Student: The target is a polymer-forming cytoskeletal protein from Pseudomonadota.

Target sequence: MAETPRRRLLDRMGSAPSFVTEGSRITGDVETSGPLIVCGTIRGDGHVAGTLSLAAGAVWEGEVHARDAVIAGRIEGKLVIEEKLEIGATAVIRGAVSARSIAIAKGAVIDGEVTVTSGQPVVSFEEKRSSGTAA

Starting nanobody, numbered sequentially along its chain: EVQLVESGGGLVQPGGSLRLSCAASGFTFSNYSMSWVRQAPGKGLEWVSYISLFGTITNYADSVKGRFTISRDNSKNTLYLQMNSLRAEDTASYYCARLPGYGDPEIVWGQGTLVTVSS

Modelled complex:
């Protein structure tokens, strides 16, 4: 039964992601109750009660909390993910990262501490990069 | 060239099922999150579903949650949408969308595939 929601803004946000377009620059804190797709630059802390997608070329400087995240851009700071984190090949993460589970693509750069809170190992046939040690 | 080609649309009765496919070429598929977006006749675009690079993270609009399942096969460069328990209000053109990435700031769209749910 689809019906005009007499309801709060949260119901509407649940049907479409919030979108920060390329070239956008936000200074300040960001909160969303639904998916957030970031293609621009954010400087501040974030709380996403859903899935954060940080596109290649996007930059987030600050402490970011989300339920799930897909990172293909650059994070400078702290990334705290409640459930699932995917790190794409173009990602650059400088700072601490925690998530229940982490999947990482070859080519990603992580320069900081990584914590997997589920107790399951991060399984990879790729060596985790440590700074300056290239083969 | 970057190309997204949807298929699998058609006419289906209410309560029926369809599986849409989107074949991707001209870019490294596994580097991009993907979405399905639909447009009902005379209406604006509605985001239907989202899938992460490896498929471990998915999201759905409330209107389709529990009935639709997005998936991807990165070895075949293909995105899927399984649509169950279809309703008349699901009638729309369905577009495969590659979310913006480095070097191309815009969403790349396919040509769309029409789904008509009618008794």
């Amino acid at each position: 039964m689809a019906e005009t929601p007499r309801r709060r803004l949260l119901d509407r946000m649940g049907s479409a992601p919030s979108f920060v377009t390329e070239g956008s620059r936000i200074t300040g804190d960001v909160e969303t109750s639904g998916p957030l797709i970031v293609c621009g630059t954010i400087r501040g802390d974030g709380h996403v009660a859903g899935t954060l997608s940080l596109a290649a070329g996007a930059v987030w400087e600050g402490e970011v909390h989300a339920r799930d995240a897909v990172i293909a851009g650059r994070i400078e700071g702290k990334l705290v993910i409640e459930e699932k984190l995917e790190i794409g090949a173009t990602a650059v993460i400088r700072g601490a990262v925690s998530a229940r589970s982490i999947a990482i693509a070859k080519g990603a750069v992580i320069d900081g501490e990584v914590t997997v809170t589920s107790g399951q190992p991060v399984v990879s046939f790729e060596e985790k990069r440590s700074s300056g040690t290239a083969a | 060239e970057v190309q997204l080609v949807e298929s699998g649309g058609g006419l289906v009765q209410p309560g029926g099922s369809l599986r849409l496919s989107c074949a991707a070429s001209g870019f490294t598929f596994s580097n991009y999150s993907m979405s399905w977006v639909r447009q009902a006749p005379g209406k604006g675009l509605e985001w239907v579903s989202y899938i992460s690079l490896f498929g471990t993270i998915t999201n759905y609009a409330d209107s389709v949650k529990g009935r639709f399942t997005i998936s991807r096969d990165n070895s075949k460069n293909t995105l899927y949408l399984q649509m169950n328990s279809l309703r008349a209000e699901d009638t729309a053109s369905y577009y495969c969308a590659r979310l913006p990435g480095y070097g191309d700031p815009e969403i790349v769209w396919g040509q769309g595939t029409l789904v008509t749910v009618s008794s």

Tutor: All structures and outcomes here are computed predictions rather than measurements, so real binding may differ.

Student: The first trial makes the change L53F in the binder. What happens?

Tutor: Binder Leu53, in CDR2, rests against target Val70 and makes a backbone hydrogen bond to target Glu86. The change is predicted to be neutral, so the parent sequence stays as it is. Phenylalanine keeps those interactions and also reaches target Ala72 and Gly88, but the extra contact brings no evident benefit.

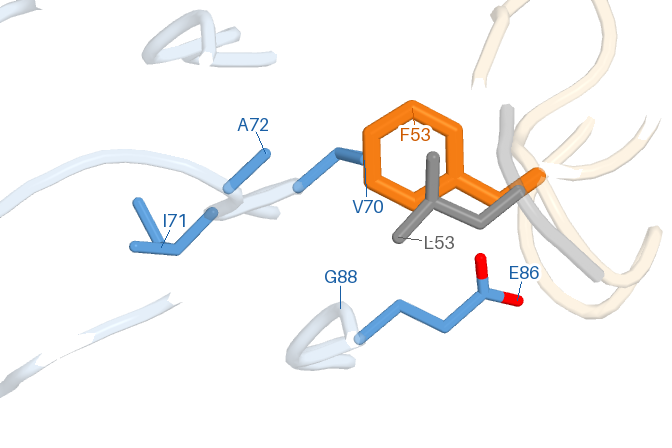
L53F is shown by target Val70, Ala72, Glu86 and Gly88, with the old side chain gray, the new one orange and target residues blue. Throughout, dashed lines are the polar contacts of just the one model drawn; some don't hold up in repeat predictions, and the text doesn't count them.

Student: What about S52G, next door?

Tutor: Binder Ser52 touches target Val70 and hydrogen-bonds to Glu86. This change is expected to help, and it enters the parent sequence. Glycine hardly contacts either residue, but the binder shifts: its Phe54 gains target Ile87, while its Ile57 gains target Val70 and a backbone hydrogen bond to Glu86. Removing the side chain may let CDR2 settle more closely against the target's strands.

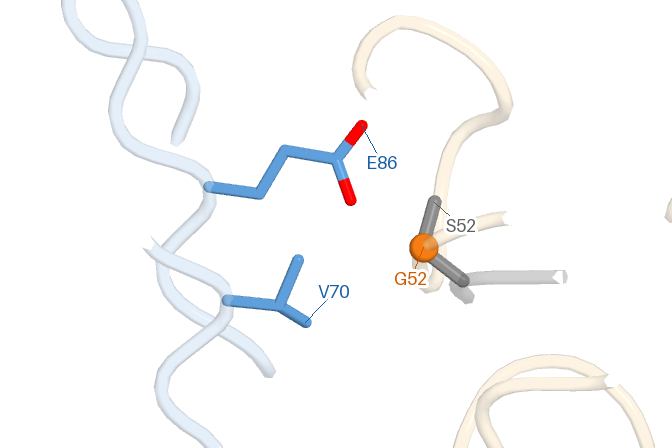
S52G is shown beside target Val70 and Glu86.

Student: And S33Y together with F54L?

Tutor: Binder Ser33, in CDR1, only grazes target Ser53 and Val70. Phe54, in CDR2, lies against target Glu86, Ile87, Ala103, Ala105 and Phe125, with a backbone hydrogen bond to Glu86. The pair ranks far lower than the parent sequence, and the binder cannot be placed reliably. Leucine may cover that largely hydrophobic patch less well, though the effects of the changes are not separated.

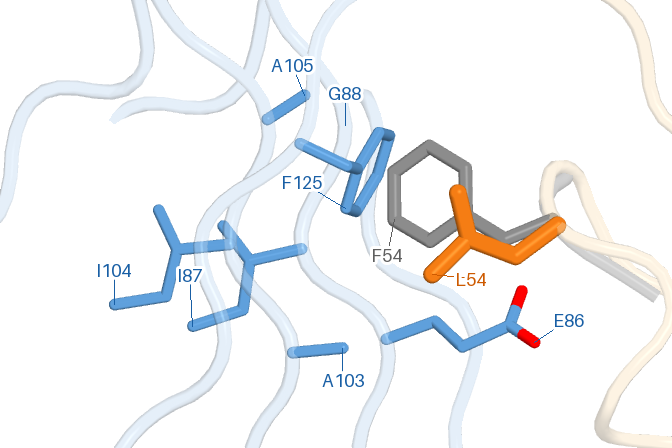
F54L is shown among target Glu86, Ile87, Ala103, Ala105 and Phe125.

Student: How does I57L fare?

Tutor: Ile57, in CDR2, contacts target Asp68 through Val70 and Lys84 through Glu86, with a backbone hydrogen bond to Glu86. The change is predicted to be deleterious. Leucine keeps that bond but loses target Val70, Lys84 and Leu85, and binder Gly55 loses its own bond to Glu86. Isoleucine branches nearer the backbone, a shape that probably fits these strands better.

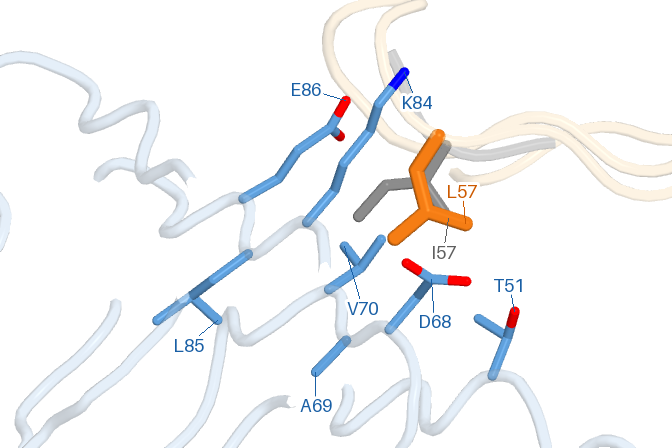
I57L is shown with target Asp68, Val70, Lys84, Leu85 and Glu86.

Student: What comes of S33Y with G101Q?

Tutor: Binder Ser33 sits just within reach of target Ser53 and Val70, and Gly101, in CDR3, brushes target Ala55 and Ala56. This combination is expected to hurt badly. No dependable binding arrangement emerges, so contacts cannot explain the loss or assign it to either change.

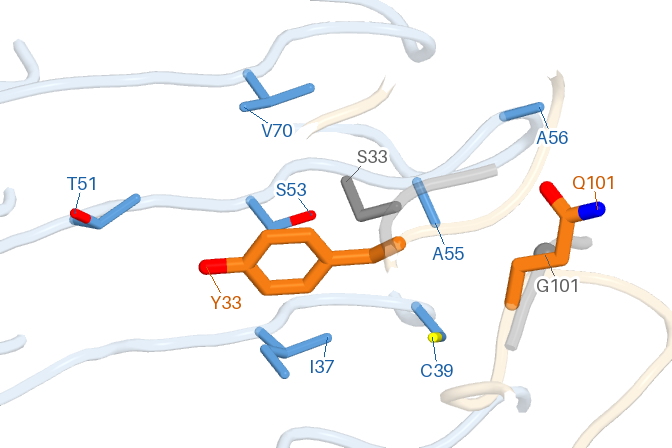
S33Y and G101Q are shown near target Ser53, Ala55, Ala56 and Val70.

Student: And S33Y with N59F?

Tutor: Binder Ser33 has the same faint contacts, while Asn59, in CDR2, touches target Pro35 and hydrogen-bonds to Thr51. The design ranks far higher and becomes the parent sequence. Tyr33 presses on target Ser53 and Val70, and Phe59 on target Ser15 and Pro35. The binder repositions, and its Trp47 and Tyr50 gain hydrogen bonds to target Ser15. Added aromatic packing plausibly outweighs the lost bond to Thr51. Since Tyr33 also appears in the earlier losing pairs, Phe59 is a tempting explanation, but this trial does not isolate it.

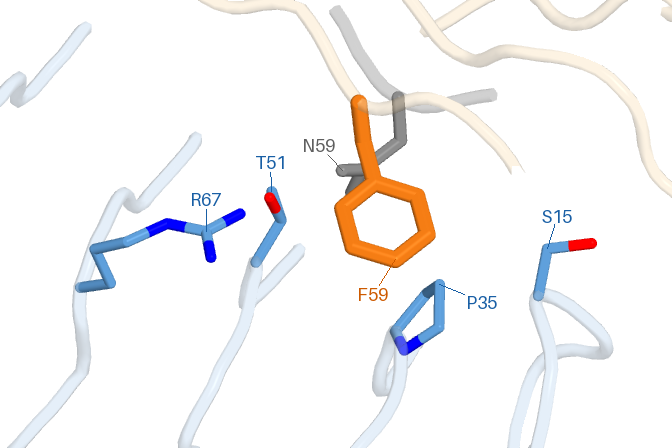
N59F is shown beside target Ser15, Pro35 and Thr51.

Student: What does T56Y do?

Tutor: Thr56, in CDR2, makes backbone hydrogen bonds to target Lys84 and Glu86, plus a side-chain bond to Glu86. The variant ranks lower. Tyrosine lies against target Glu86 and Ala103, but of those bonds only the backbone link to Glu86 survives. Threonine's short side chain probably holds its hydroxyl where the carboxylate can accept a bond, whereas tyrosine carries it too far out.

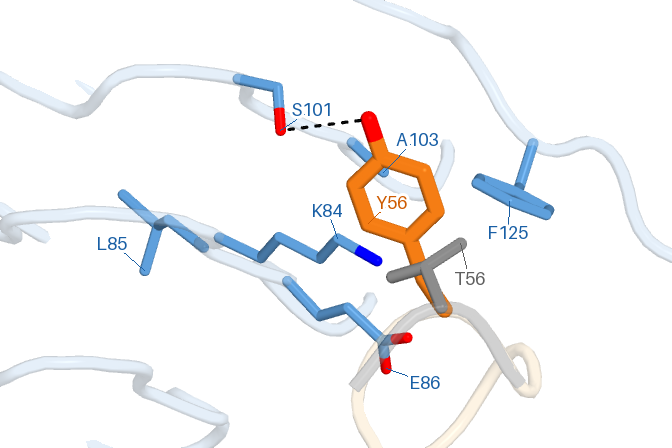
T56Y is shown with target Lys84, Glu86 and Ala103.

Student: How about G52P and P105L?

Tutor: Binder Gly52 scarcely meets target Val70 and Glu86, and Pro105, in CDR3, leans on target Glu22. Together the changes are predicted to be strongly deleterious, leaving the binder's position uncertain. Proline might deny CDR2 a backbone shape that glycine allows, although losing the CDR3 proline could also matter.

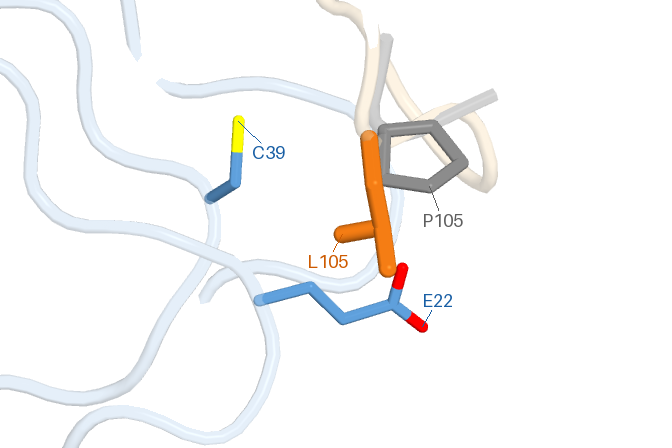
P105L is shown near target Glu22 and Cys39, with the variant laid onto the earlier design's pose.

Student: And P100V alone?

Tutor: Pro100, in CDR3, nestles against target Phe19 and Cys39. Valine is expected to hurt greatly, and there is no trustworthy complex to inspect. Both residues are small and nonpolar, which suggests that proline's ring, or its restraint on the loop, is what counts.

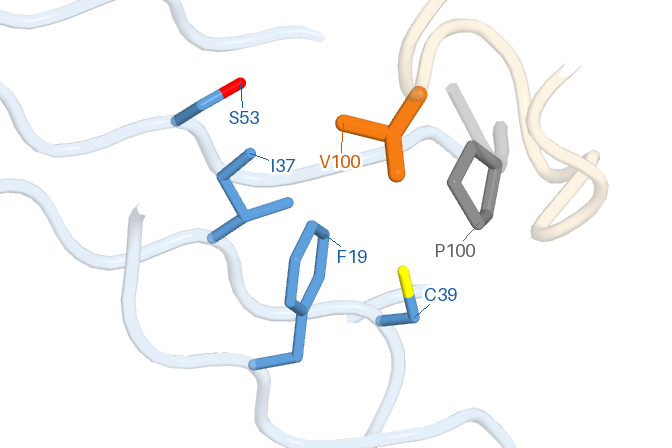
P100V is shown beside target Phe19, Ile37 and Cys39.

Student: What happens with Y33H and L53R?

Tutor: Binder Tyr33 contacts target Ser53 and Val70; binder Leu53 also contacts Val70 and has its backbone bond to target Glu86. This pair ranks far lower, with no reliable placement. More polar side chains may suit the surface around Val70 poorly, but neither change can be singled out.

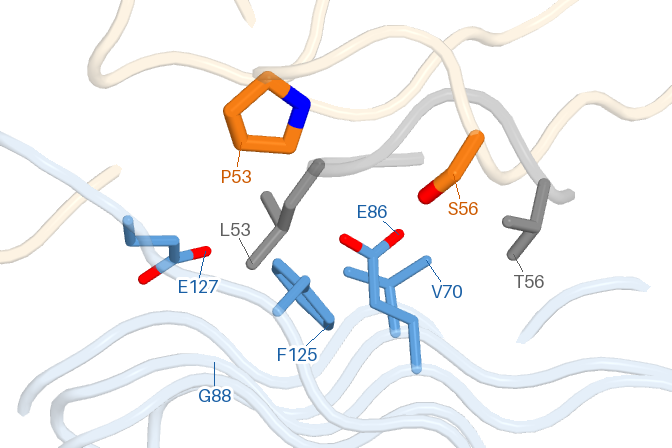
T56S and L53P are shown near target Val70 and Glu86.

Student: That pair is listed after L53P with T56S. What does that trial give?

Tutor: Binder Leu53 covers target Val70 and shares a backbone bond with Glu86, while binder Thr56 bonds to target Lys84 and Glu86. The changes are expected to hurt severely, and the predicted complex is too uncertain to read. Serine retains a hydroxyl, but loss of threonine's branching or the constraint of proline could disturb this hydrogen-bonded stretch.

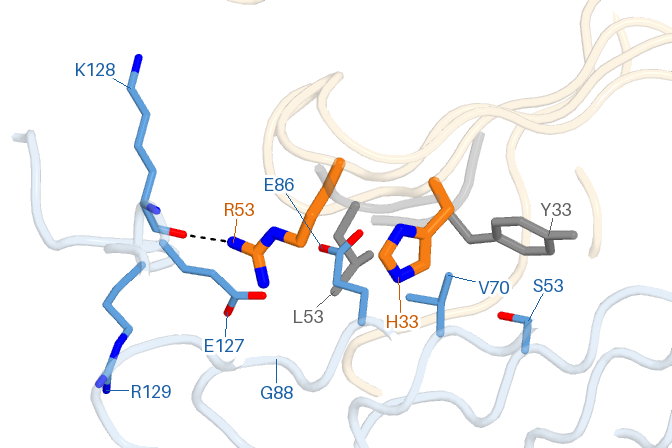
Y33H and L53R are shown near target Ser53, Val70 and Glu86.

Student: What about T56F with F59W?

Tutor: Binder Thr56 hydrogen-bonds to target Lys84 and Glu86, and binder Phe59 sits against target Ser15 and Pro35. The result ranks far below the parent sequence, without a credible docking arrangement. Phenylalanine has no hydroxyl to offer Glu86, and tryptophan may be too bulky; either could contribute.

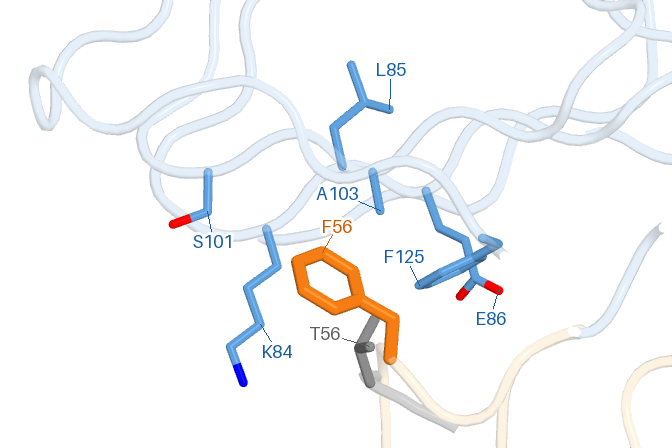
T56F is shown with target Lys84, Glu86 and Ala103.

Student: And Y33T with Y102M?

Tutor: Binder Tyr33 lies on target Ser53 and Val70, and Tyr102, in CDR3, on target Ala56 and Thr90. The pair is predicted to be beneficial, and both changes join the parent sequence. Thr33 only skims its neighbors, and Met102 keeps just Thr90. As the binder shifts, its bonds to target Ser15 disappear, but its Tyr50 touches and hydrogen-bonds to target Ser53, and its Ser30 reaches target Glu127. Slimmer side chains may permit a better overall seating, though the credit cannot be divided.

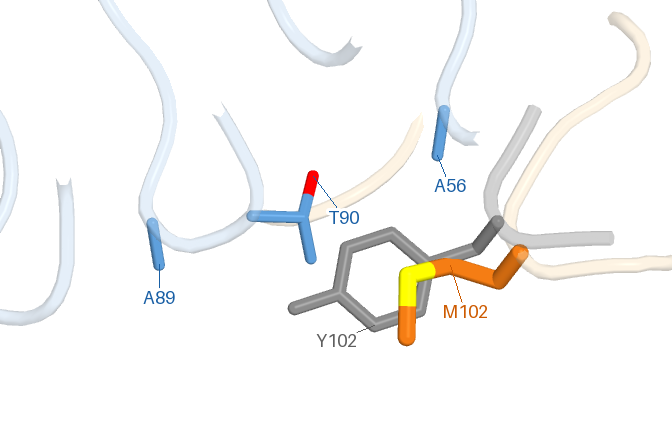
Y102M is shown beside target Ala56, Ala89 and Thr90.

Student: How do P100Y and G101F fare?

Tutor: Binder Pro100 now contacts target Cys39, while Gly101 is at the edge of target Ala56. These changes are expected to hurt substantially. Tyr100 reaches target Phe19, Glu22 and Cys39, and Phe101 meets target Ala56 and Thr90, but the binder moves and its framework Asn74 loses target Glu127. The large rings may gain local contact at the expense of loop shape and overall fit.

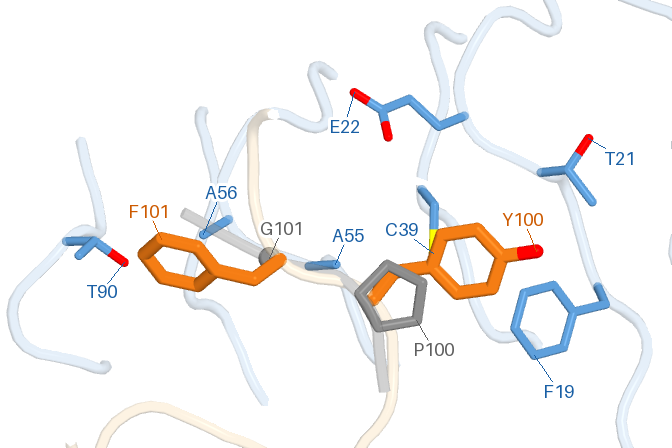
P100Y and G101F are shown among target Phe19, Glu22, Cys39, Ala56 and Thr90.

Student: What does F54V do?

Tutor: Binder Phe54 spans target Glu86, Ile87, Ala103, Ile104, Ala105 and Phe125. With valine, the design ranks lower. The backbone bond to Glu86 persists, but packing shrinks to Glu86 and Phe125. Valine is probably too short to cover the hydrophobic patch, and new contacts elsewhere in the shifted complex do not compensate.

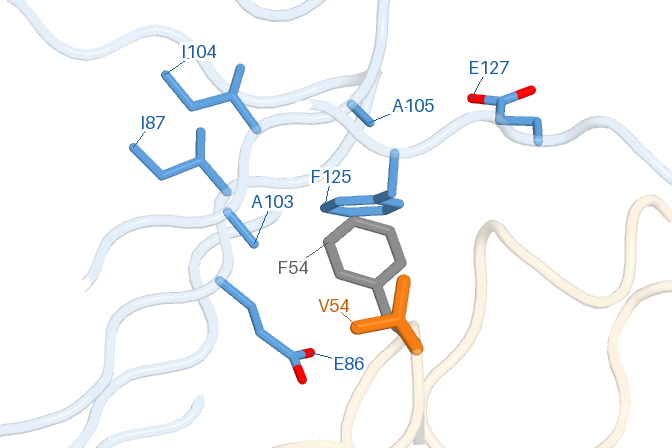
F54V is shown with target Glu86, Ile87, Ala103, Ile104, Ala105 and Phe125.

Student: And if S30G accompanies F54V?

Tutor: Ser30, in CDR1, touches target Glu127, and binder Phe54 covers the patch just described. This pair is predicted to be strongly deleterious. Valine gives up the same packing, glycine makes no consistent contact, and binder Asn74 loses its hydrogen bond to Glu127. The drop exceeds that for F54V alone, suggesting that Ser30 helps hold this edge of the interface, at least alongside Val54.

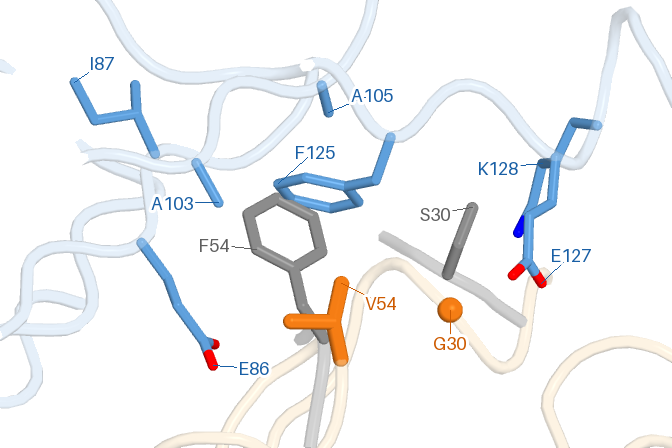
F54V and S30G are shown near target Glu86, Phe125 and Glu127.

Student: What about G52S with F59N?

Tutor: Binder Gly52 lies lightly against target Val70 and Glu86, and Phe59 now contacts target Pro17, Pro35 and Thr51. Restoring the starting residues ranks far lower. Ser52 bonds to target Glu86 again and Asn59 to target Thr51, but the ring's packing on the prolines is gone. Binder Tyr50 also loses target Ser53, and binder Ser30 loses target Glu127. The recovered bonds seem to be worth less than the fit that Gly52 and Phe59 allow together.

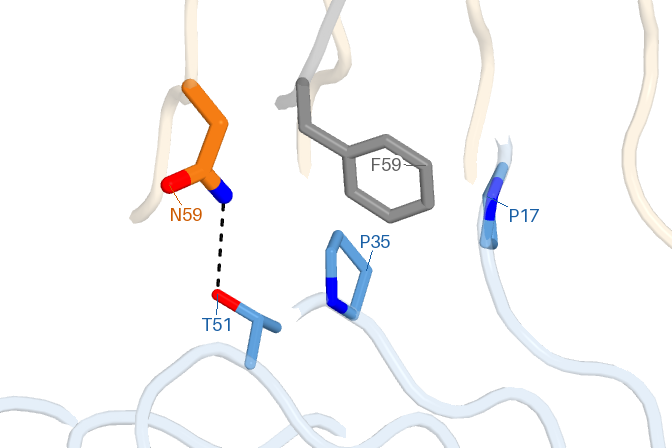
F59N is shown beside target Pro17, Pro35 and Thr51.

Student: And Y50H with G55S?

Tutor: In CDR2, Tyr50 rests on target Ile37, Ser53 and Val70 and hydrogen-bonds to Ser53, while Gly55 just grazes target Glu86. The combination is expected to hurt considerably. Histidine keeps the bond but loses the packing, Ser55 adds little contact, and binder Asn74 parts from target Glu127. The smaller, more polar ring may cover this surface poorly, or serine may strain the turn.

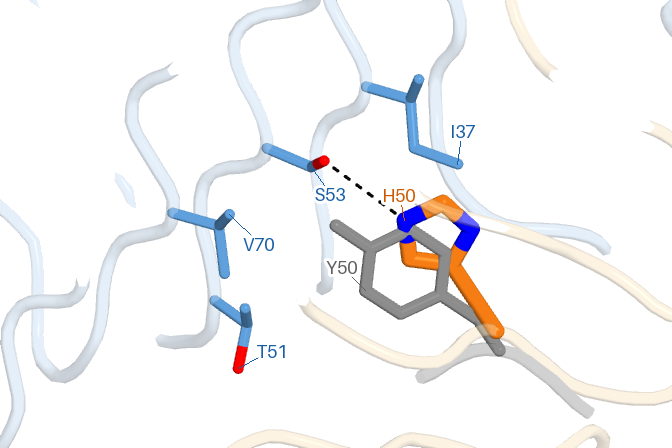
Y50H is shown with target Ile37, Thr51, Ser53 and Val70.

Student: Which design ranks highest overall?

Tutor: The parent sequence that emerges from Y33T and Y102M. Relative to the start, it carries S33T, S52G, N59F and Y102M. It ranks far higher than the starting nanobody, and its interface is predicted with confidence.

Final sequence: EVQLVESGGGLVQPGGSLRLSCAASGFTFSNYTMSWVRQAPGKGLEWVSYIGLFGTITFYADSVKGRFTISRDNSKNTLYLQMNSLRAEDTASYYCARLPGMGDPEIVWGQGTLVTVSS

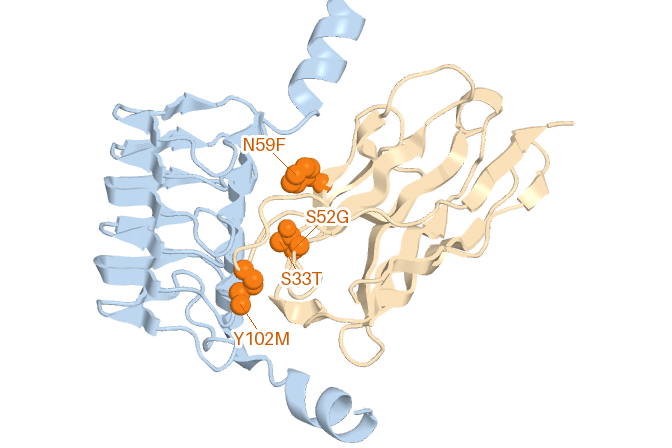
The whole final complex is shown with the target pale blue, the binder pale orange and side chains that differ from the start as orange spheres.

Student: So what does this target want from a binder?

Tutor: The predictions favor an interface carried by CDR2, with backbone hydrogen bonds to target Lys84 and Glu86. On the binder, they favor a broad hydrophobic ring at 54, threonine's short hydroxyl-bearing side chain at 56 and isoleucine's branching at 57, with glycine at 52 apparently making room. Paired changes also support Tyr50 against target Ile37, Ser53 and Val70, and Phe59 against target Pro17 and Pro35. Binder position 53 accepts leucine or phenylalanine.

Beyond CDR2, the predictions favor keeping binder Pro100 and probably Ser30, with Thr33 and Met102 preferred as a pair. They disfavor shrinking position 54, putting an aromatic ring at 56 or enlarging 100 and 101 together. An added contact or hydrogen bond is not expected to help if it unseats the rest of the interface.